Engineer: The target is a galectin from Valvatida, with this sequence: MRLCCYRRSLPLPYLDTIPGGMRQGKNIVVKVTIKPNPTSFQINLQCGMCNNPRSDIAFHFNPRFNEQAISMNTLRDTKWDATDQRHGTNFPFHPNGAYEIMFQCEQHQFKVALNGSHLLDFKHRLPFQNISALAVDGDCVVTEINYQ

The starting design is an 88-residue minibinder: DQVVSEETYERMIKTFRERLSGLKSVSEIIKTVAFDTLAVNYDAGADKEEFLQALRPQFVGQLSEEEIEKLVDTFLEVVKEMAEALAQ

Folding the sequences together gives this model.
Amino acid sequence: MRLCCYRRSLPLPYLDTIPGGMRQGKNIVVKVTIKPNPTSFQINLQCGMCNNPRSDIAFHFNPRFNEQAISMNTLRDTKWDATDQRHGTNFPFHPNGAYEIMFQCEQHQFKVALNGSHLLDFKHRLPFQNISALAVDGDCVVTEINYQ
Amino acid sequence: DQVVSEETYERMIKTFRERLSGLKSVSEIIKTVAFDTLAVNYDAGADKEEFLQALRPQFVGQLSEEEIEKLVDTFLEVVKEMAEALAQ
Repeated sequence: MRLCCYRRSLPLPYLDTIPGGMRQGKNIVVKVTIKPNPTSFQINLQCGMCNNPRSDIAFHFNPRFNEQAISMNTLRDTKWDATDQRHGTNFPFHPNGAYEIMFQCEQHQFKVALNGSHLLDFKHRLPFQNISALAVDGDCVVTEINYQ
Repeated sequence: DQVVSEETYERMIKTFRERLSGLKSVSEIIKTVAFDTLAVNYDAGADKEEFLQALRPQFVGQLSEEEIEKLVDTFLEVVKEMAEALAQ
């Protein structure tokens, strides 16, 4: 008997519109499992679905296993901001682990919860109202995306 | 070996959570995430110590060792019962 979560997975790279766009009080829930030998994965809250020129990314959430840190940044006008925000204390993601990641849109920031507990904040660098799409890629399997 | 259907997987999670209703300090989100972590490791051929090691770092400061052991033991019960049902 095999439980095989891959039959429940969404294809990666994942890219789709956020129903109703982003607004204050909206939550995005992404359920992932981490591959056995991961390098990184990313979840992007983006301002469109264009690749050329690349749409702005208001919130790039990028757990990096090789660095044991979560890198967070903003892409605007095809350029990353010079300074990322990093969360390196007690890096929470492990190979073969399953996680629920919630992005909570507030007036001045996103709050990020992991498995129902607060993880970090990310202050808005771009207006959250410009966010229209969710992208997920990297060394994970996405089993569920919910909007609340 | 057979891969369980999505319906069967969801029933197993539901049974798992029901048997853990006595762990009132452990949220339903944590129970569901723990089941999913254990399922990934089950398919990888984990033994009991490997199941424990999969959960310990994930829930540092959130779950006691006793709660982690209960999660693993309950998972193995549910999996064993389903495997026996499929073998009938």

How does it sit?

Analyst: Every structure and outcome here is computed, and none is measured. The binder's opening loop pairs backbone to backbone with target Arg2, while helices 1, 2 and 4 gather around target Met1 and Leu3. Binder Asp43 hydrogen-bonds to the backbone of target Leu3 and Cys4. Helices 2 and 3 also meet the target's strands, where binder Thr37 and Gln58 hydrogen-bond to the backbone of target Ala98.

Engineer: True or false: Val33Thr weakens binding.

Analyst: True, it is predicted to be weaker, so the start remains the incumbent. Either side chain rests against target Asn115 from helix 2, but binder Asn41 loses its hydrogen bond to the backbone of target Asn96. Threonine swaps a methyl for a hydroxyl, which may be costly to bury here.

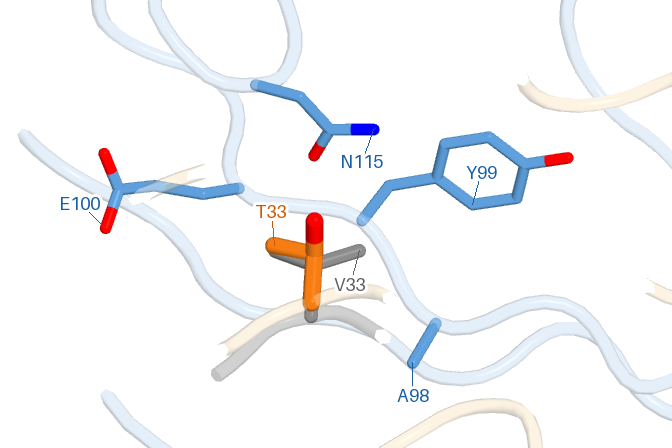
Val33Thr is shown with the old side chain gray, the new one orange, and target Ala98, Tyr99, Glu100 and Asn115 blue. Throughout, dashed lines are the polar contacts of just the one model drawn; the text goes by what most predictions agree on, which may be fewer bonds.

Engineer: Which binds more tightly, Tyr9Asp or the incumbent?

Analyst: The incumbent, by prediction. Tyrosine in helix 1 lies against target Leu3 and Arg8. Aspartate forms a salt bridge with that arginine but leaves the leucine, and binder Met82 and Leu86 lose touch with target Met1. The charge pair apparently cannot repay the lost nonpolar contact.

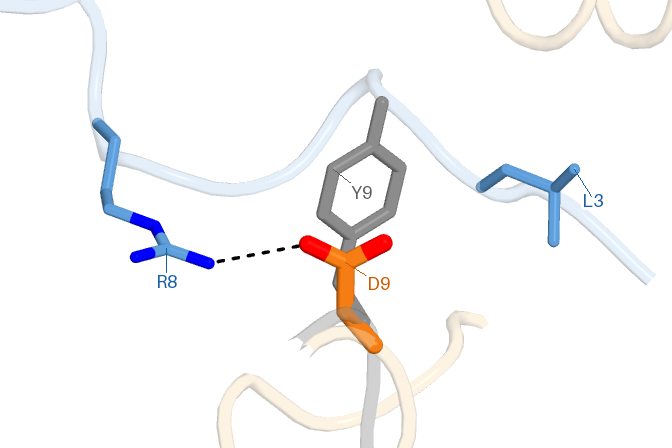
Tyr9Asp appears beside target Leu3 and Arg8.

Engineer: How does Asp36Glu stack up against the incumbent?

Analyst: Ahead in predicted binding, and it becomes the incumbent. Aspartate in helix 2 only grazes target Ala98, whereas glutamate makes a salt bridge with target Lys31. The extra methylene probably brings the same charge within reach of the lysine.

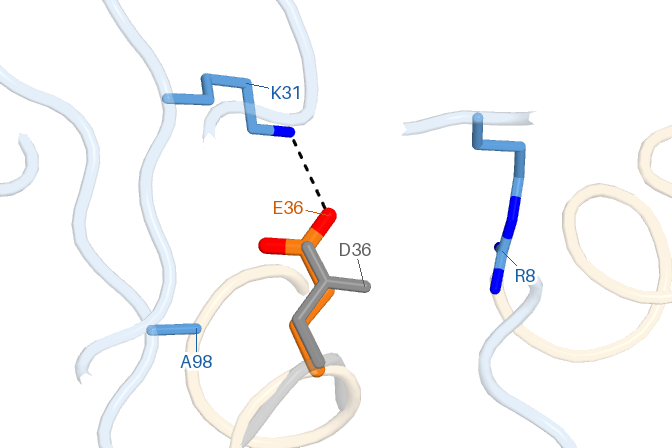
Asp36Glu is drawn with target Arg8, Lys31 and Ala98.

Engineer: Is binding impaired by Val33Thr + Ala44Gln?

Analyst: Yes, severely, as modelled. In helix 2, Thr33 meets target Ala98 and Tyr99 as well as Asn115, and Gln44 hydrogen-bonds to target Asn96 where alanine has no steady partner. Binder Val40, however, loses target Thr33. Val33Thr already hurts alone, but these contacts don't explain so large a drop.

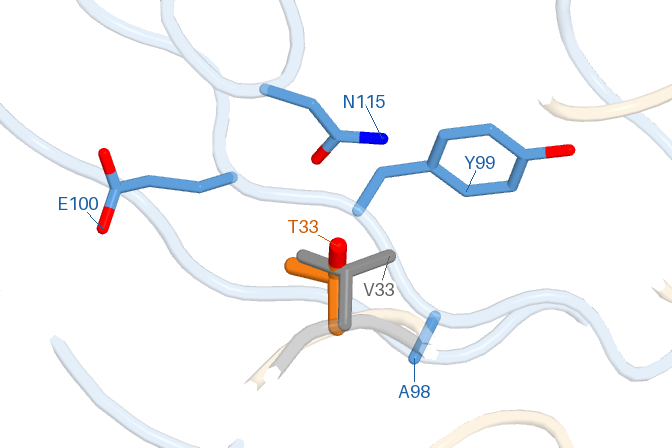
Val33Thr sits near target Ala98, Tyr99, Glu100 and Asn115.

Engineer: Would Val79Ala + Met82Gln make the binder better?

Analyst: Probably not; the prediction is worse. Both original helix 4 residues lean on target Met1. Alanine scarcely reaches it, and glutamine keeps the contact with a more polar side chain. Either could make a poorer shelter for the methionine.

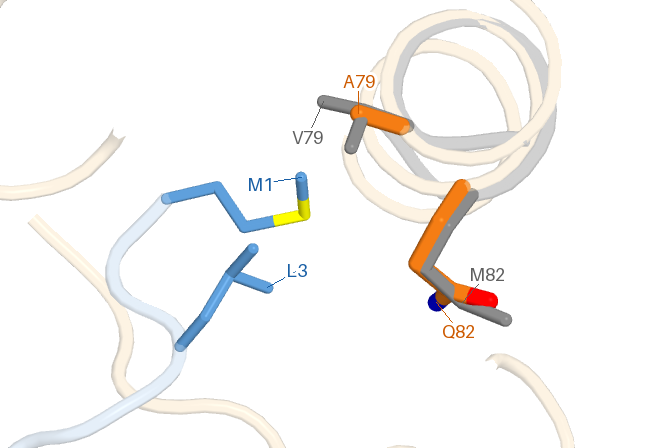
Val79Ala + Met82Gln is shown with target Met1 and Leu3.

Engineer: True or false: Gln2Val + Gln58Asn makes a weaker binder.

Analyst: True, it is expected to be far weaker. Loop position 2 keeps its backbone hydrogen bond with target Arg2. In helix 3, Asn58 stays against target Tyr99 and hydrogen-bonds to it, but gives up glutamine's bond to the backbone of target Ala98. This step alone cannot divide the blame.

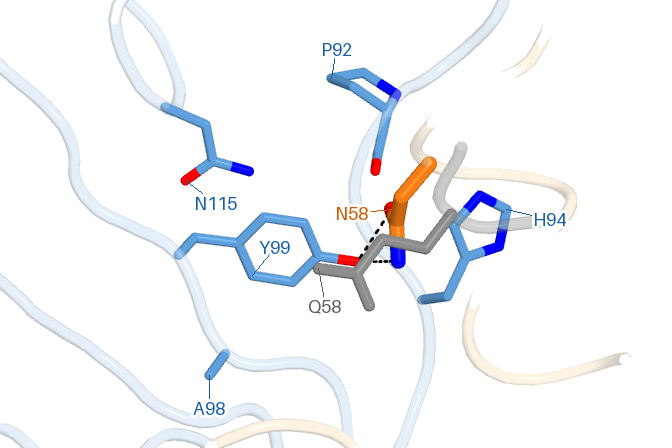
Gln58Asn appears among target His94, Ala98 and Tyr99.

Engineer: Compare Gln58Asn alone with the incumbent: which binds more tightly?

Analyst: The incumbent, by a wide computed margin. Again a hydrogen bond to target Tyr99 replaces the one to the backbone of target Ala98, so this substitution does heavy damage without Gln2Val. Asparagine carries the same amide but seems too short to reach that backbone.

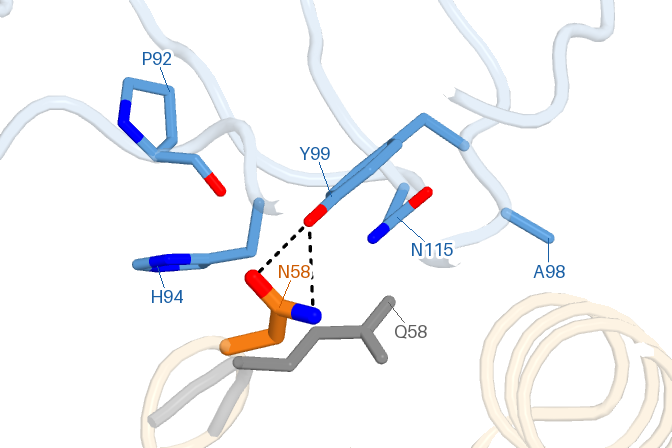
Gln58Asn is drawn with target Pro92, His94, Ala98, Tyr99 and Asn115.

Engineer: Where does Val4Tyr stand against the incumbent?

Analyst: Behind it in predicted binding. Like valine, tyrosine in the opening loop touches target Met1 and Leu3 and pairs with the backbone of target Arg2. Binder Gln2, Val3 and Tyr9 gain contact with target Met1, Tyr6 and Arg7 respectively, but binder Met82, Ala83 and Leu86 all lose target Met1. The bulky ring may crowd helix 4 away.

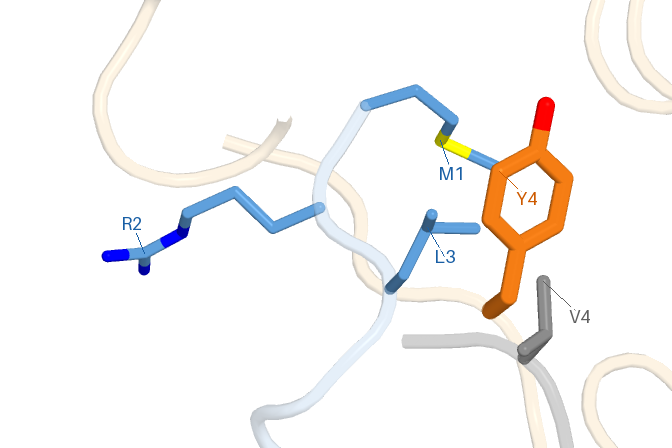
Val4Tyr lies beside target Met1, Arg2 and Leu3.

Engineer: Does Tyr9Ala + Gln58Arg impair binding?

Analyst: Yes, the predicted loss is large. The variant cannot be placed reliably on the target, so its contacts are unknown. It gives up both the ring that covers target Leu3 and Arg8 and the amide that bonds to target Ala98, and either loss could matter.

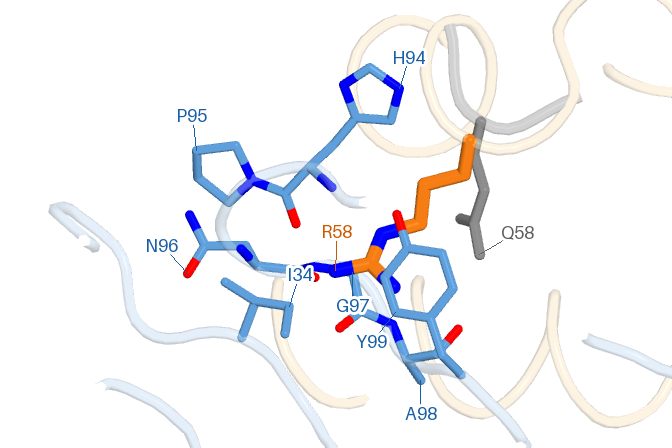
Gln58Arg, laid onto the incumbent's pose, is shown near target His94, Ala98 and Tyr99.

Engineer: Would Val40Ala + Gln58Lys be an improvement?

Analyst: Probably not; it is modelled as much worse, again with no trustworthy placement. In the incumbent, Val40 of helix 2 touches target Cys4, Thr33 and Asn96, and Gln58 engages target Ala98 and Tyr99. Alanine offers less surface and lysine puts a charge in place of a neutral amide, but their shares cannot be separated.

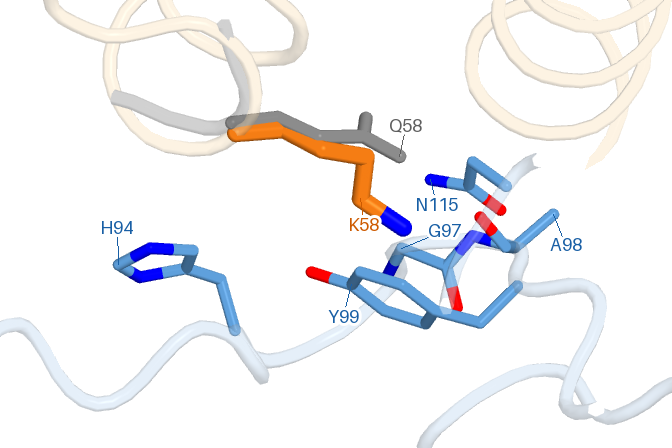
Gln58Lys, overlaid on the incumbent's pose, appears with target His94, Ala98 and Tyr99.

Engineer: True or false: Thr32Asp + Val33Ile weakens binding.

Analyst: True, and greatly, the prediction says. In helix 2, Thr32 brushes target Lys31, while aspartate finds no lasting contact. Ile33 keeps target Asn115 and also touches Ala98. Binder Glu36 loses its salt bridge with target Lys31, perhaps disturbed by the nearby charge or the added bulk.

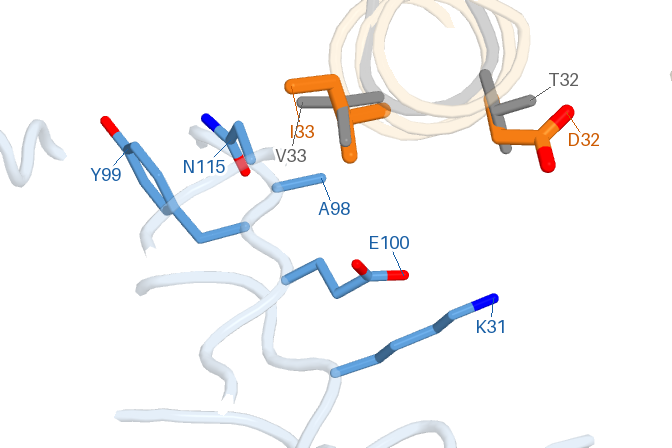
Thr32Asp + Val33Ile is drawn with target Lys31, Ala98 and Asn115.

Engineer: Which binds more tightly, Glu10Asp + Asn41Leu or the incumbent?

Analyst: The variant is predicted to, so it becomes the incumbent, with Asp36Glu retained. In helix 1, Asp10 forms a salt bridge with target Arg8, where glutamate has no steady contact. In helix 2, Leu41 rests against target Asn96 in place of asparagine's hydrogen bond to its backbone, and binder Val40 loses target Thr33. The gain could come from the charge pair, the nonpolar contact or both.

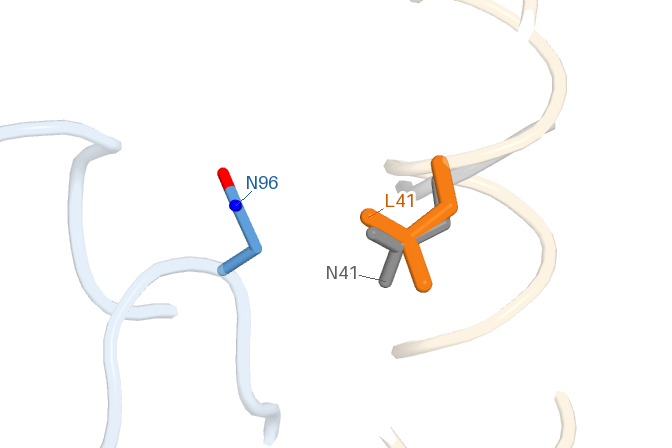
Asn41Leu is shown next to target Asn96.

Engineer: How does Val33Ile + Glu36Asp stack up against that incumbent?

Analyst: Far behind in modelled binding. Ile33 adds target Glu100 to valine's contacts with target Ala98, Tyr99 and Asn115, but binder Ile29 loses that glutamate. Asp36 only skims target Cys5 and Ala98, and the bridge to target Lys31 is gone. Undoing the earlier gain probably contributes, though isoleucine may too.

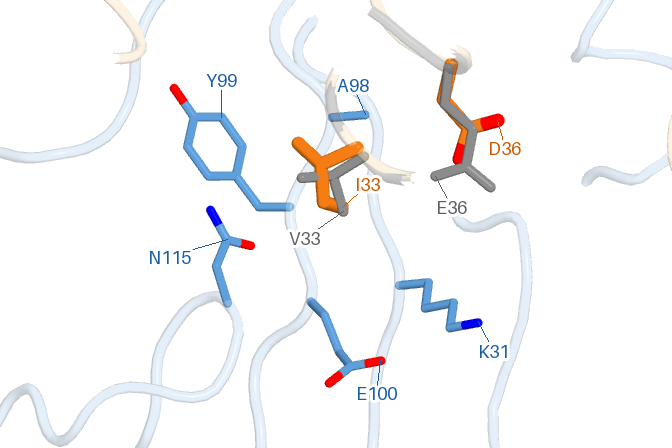
Val33Ile + Glu36Asp appears with target Lys31, Ala98, Tyr99, Glu100 and Asn115.

Engineer: Is binding impaired by Phe75Gln?

Analyst: Yes, it is predicted to suffer badly. Phenylalanine in helix 4 presses against target Leu3, while the variant has no dependable arrangement to inspect. A polar amide in place of the ring may spoil the leucine's hydrophobic seat, the binder's own core or both.

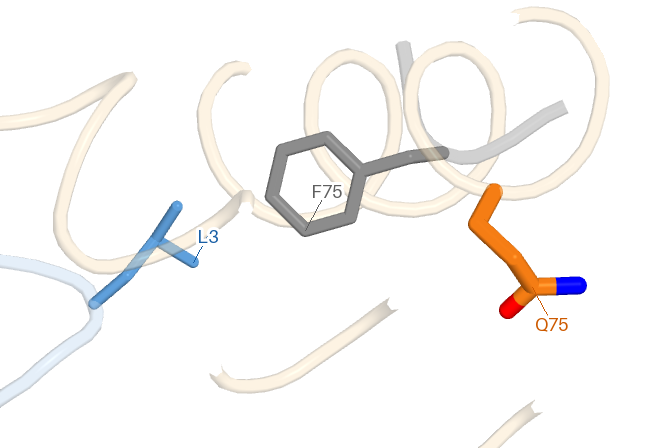
Phe75Gln is drawn beside target Leu3.

Engineer: Would Ile29Asn make the binder better?

Analyst: Probably not; the computed result is far worse. Isoleucine in helix 2 lies against target Glu100 and Asn115, and with asparagine it is unclear how the binder sits. Even polar residues offer carbon surfaces to lean on, which may explain why a hydrophobic side chain suits this spot.

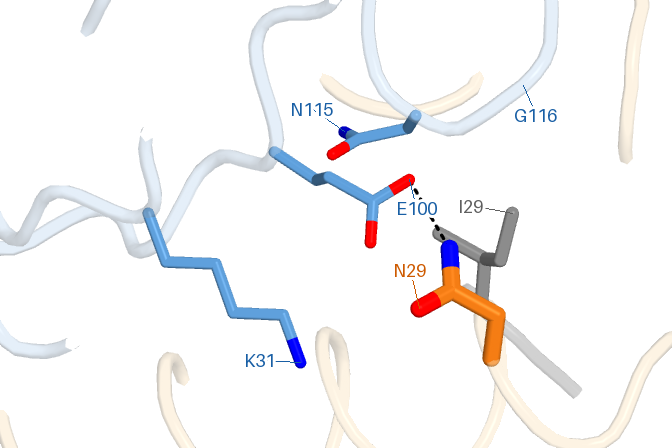
Ile29Asn is shown with target Lys31, Glu100, Asn115 and Gly116.

Engineer: True or false: Ile29Met + Asp43Asn makes a weaker binder.

Analyst: True, much weaker by prediction. Met29 keeps isoleucine's contacts and adds target Gly116. Further along helix 2, Asn43 stays against target Arg2 and Leu3 and bonds to the latter's backbone, but loses the backbone of target Cys4. A carboxylate may be better at accepting hydrogen bonds from successive backbone NH groups. Binder Val33, Glu36 and Thr37 also lose contacts with target Tyr99, Lys31 and Gly97 respectively, and either substitution could be responsible.

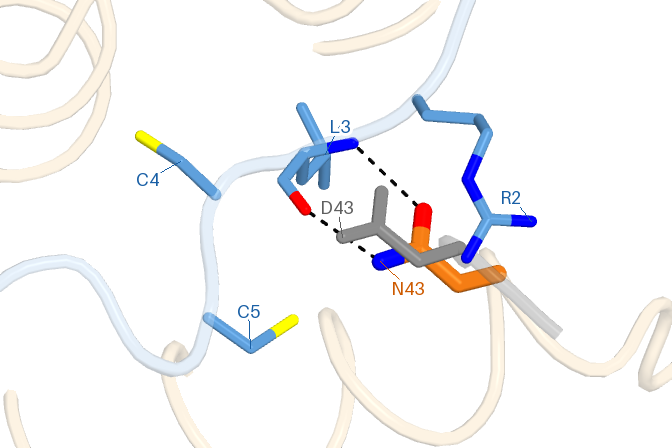
Asp43Asn sits alongside target Arg2, Leu3, Cys4 and Cys5.

Engineer: Compare Phe75Tyr + Leu86Lys with the incumbent: which holds the target more tightly?

Analyst: The incumbent is expected to. In helix 4, Tyr75 no longer keeps steady contact with target Leu3, and Lys86 hardly meets target Met1, which leucine lies against. Both bring polar groups toward nonpolar partners, a plausible cost in either case.

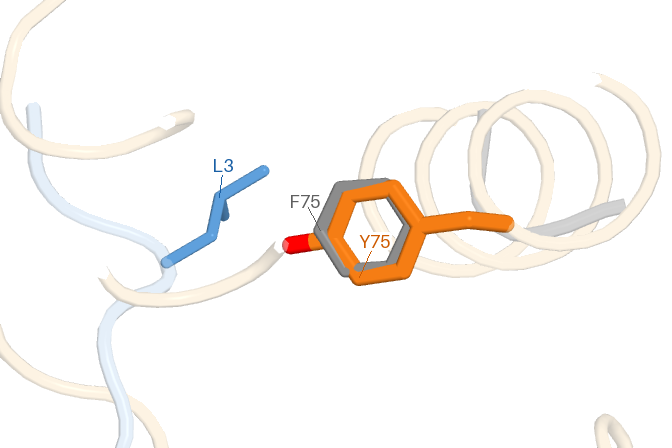
Phe75Tyr is shown with target Leu3.

Engineer: How does Val3Ile + Val40Ala fare against the incumbent?

Analyst: Its predicted binding falls far behind. In the opening loop, Ile3 keeps target Arg2 but trades target Cys4 for Arg7. Val40 rests on target Asn96, whereas alanine only grazes that residue and target Thr33. The smaller side chain may leave a gap, although Val40Ala never appears alone.

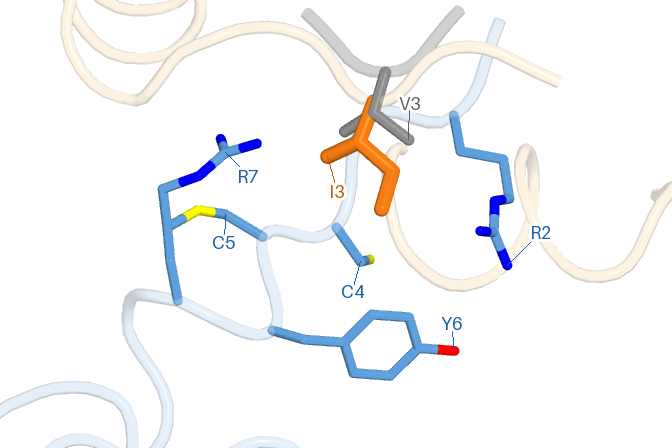
Val3Ile appears with target Arg2, Cys4 and Arg7.

Engineer: Which design is best overall?

Analyst: The one carrying Glu10Asp + Asp36Glu + Asn41Leu. It is predicted to bind far better than the start, with a confidently modelled interface. Its sequence is: DQVVSEETYDRMIKTFRERLSGLKSVSEIIKTVAFETLAVLYDAGADKEEFLQALRPQFVGQLSEEEIEKLVDTFLEVVKEMAEALAQ

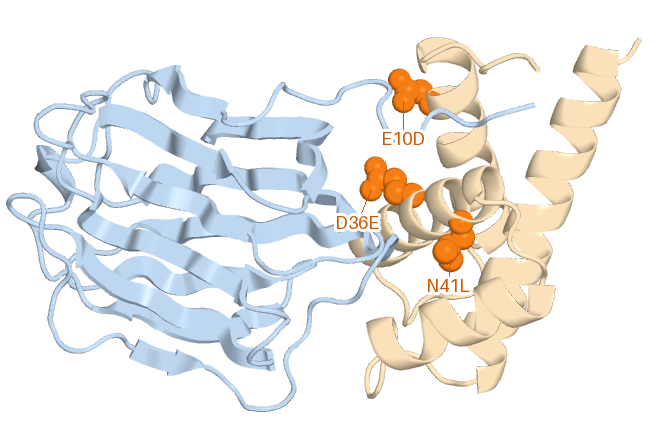
The whole complex shows the target in pale blue and the binder in pale orange, with the Glu10Asp, Asp36Glu and Asn41Leu side chains as orange spheres.

Engineer: What does this target want from a binder?

Analyst: The predictions favor a hydrophobic cradle for target Met1 and Leu3, formed by binder Val4, Tyr9, Met12, Ala39, Tyr42, Phe75, Met82, Ala83 and Leu86. They also favor nonpolar residues along helix 2, with binder Ile29 and Val33 at target Asn115, and binder Val40 and Leu41 at target Asn96.

For polar side chains, reach appears decisive. Binder Gln58 joins Thr37 at the backbone of target Ala98, and binder Glu36 reaches target Lys31, where the shorter asparagine and aspartate do worse. Binder Asp43 against the target's backbone and Asp10 opposite target Arg8 also look suitable, though the evidence for them, as for Val40 and Leu41, comes from paired substitutions.

The predictions argue against making the cradle more polar, a bulky ring at binder position 4, polar replacements at 29 or 33, and giving up Gln58. A new contact is no assurance of improvement when an established one is lost with it.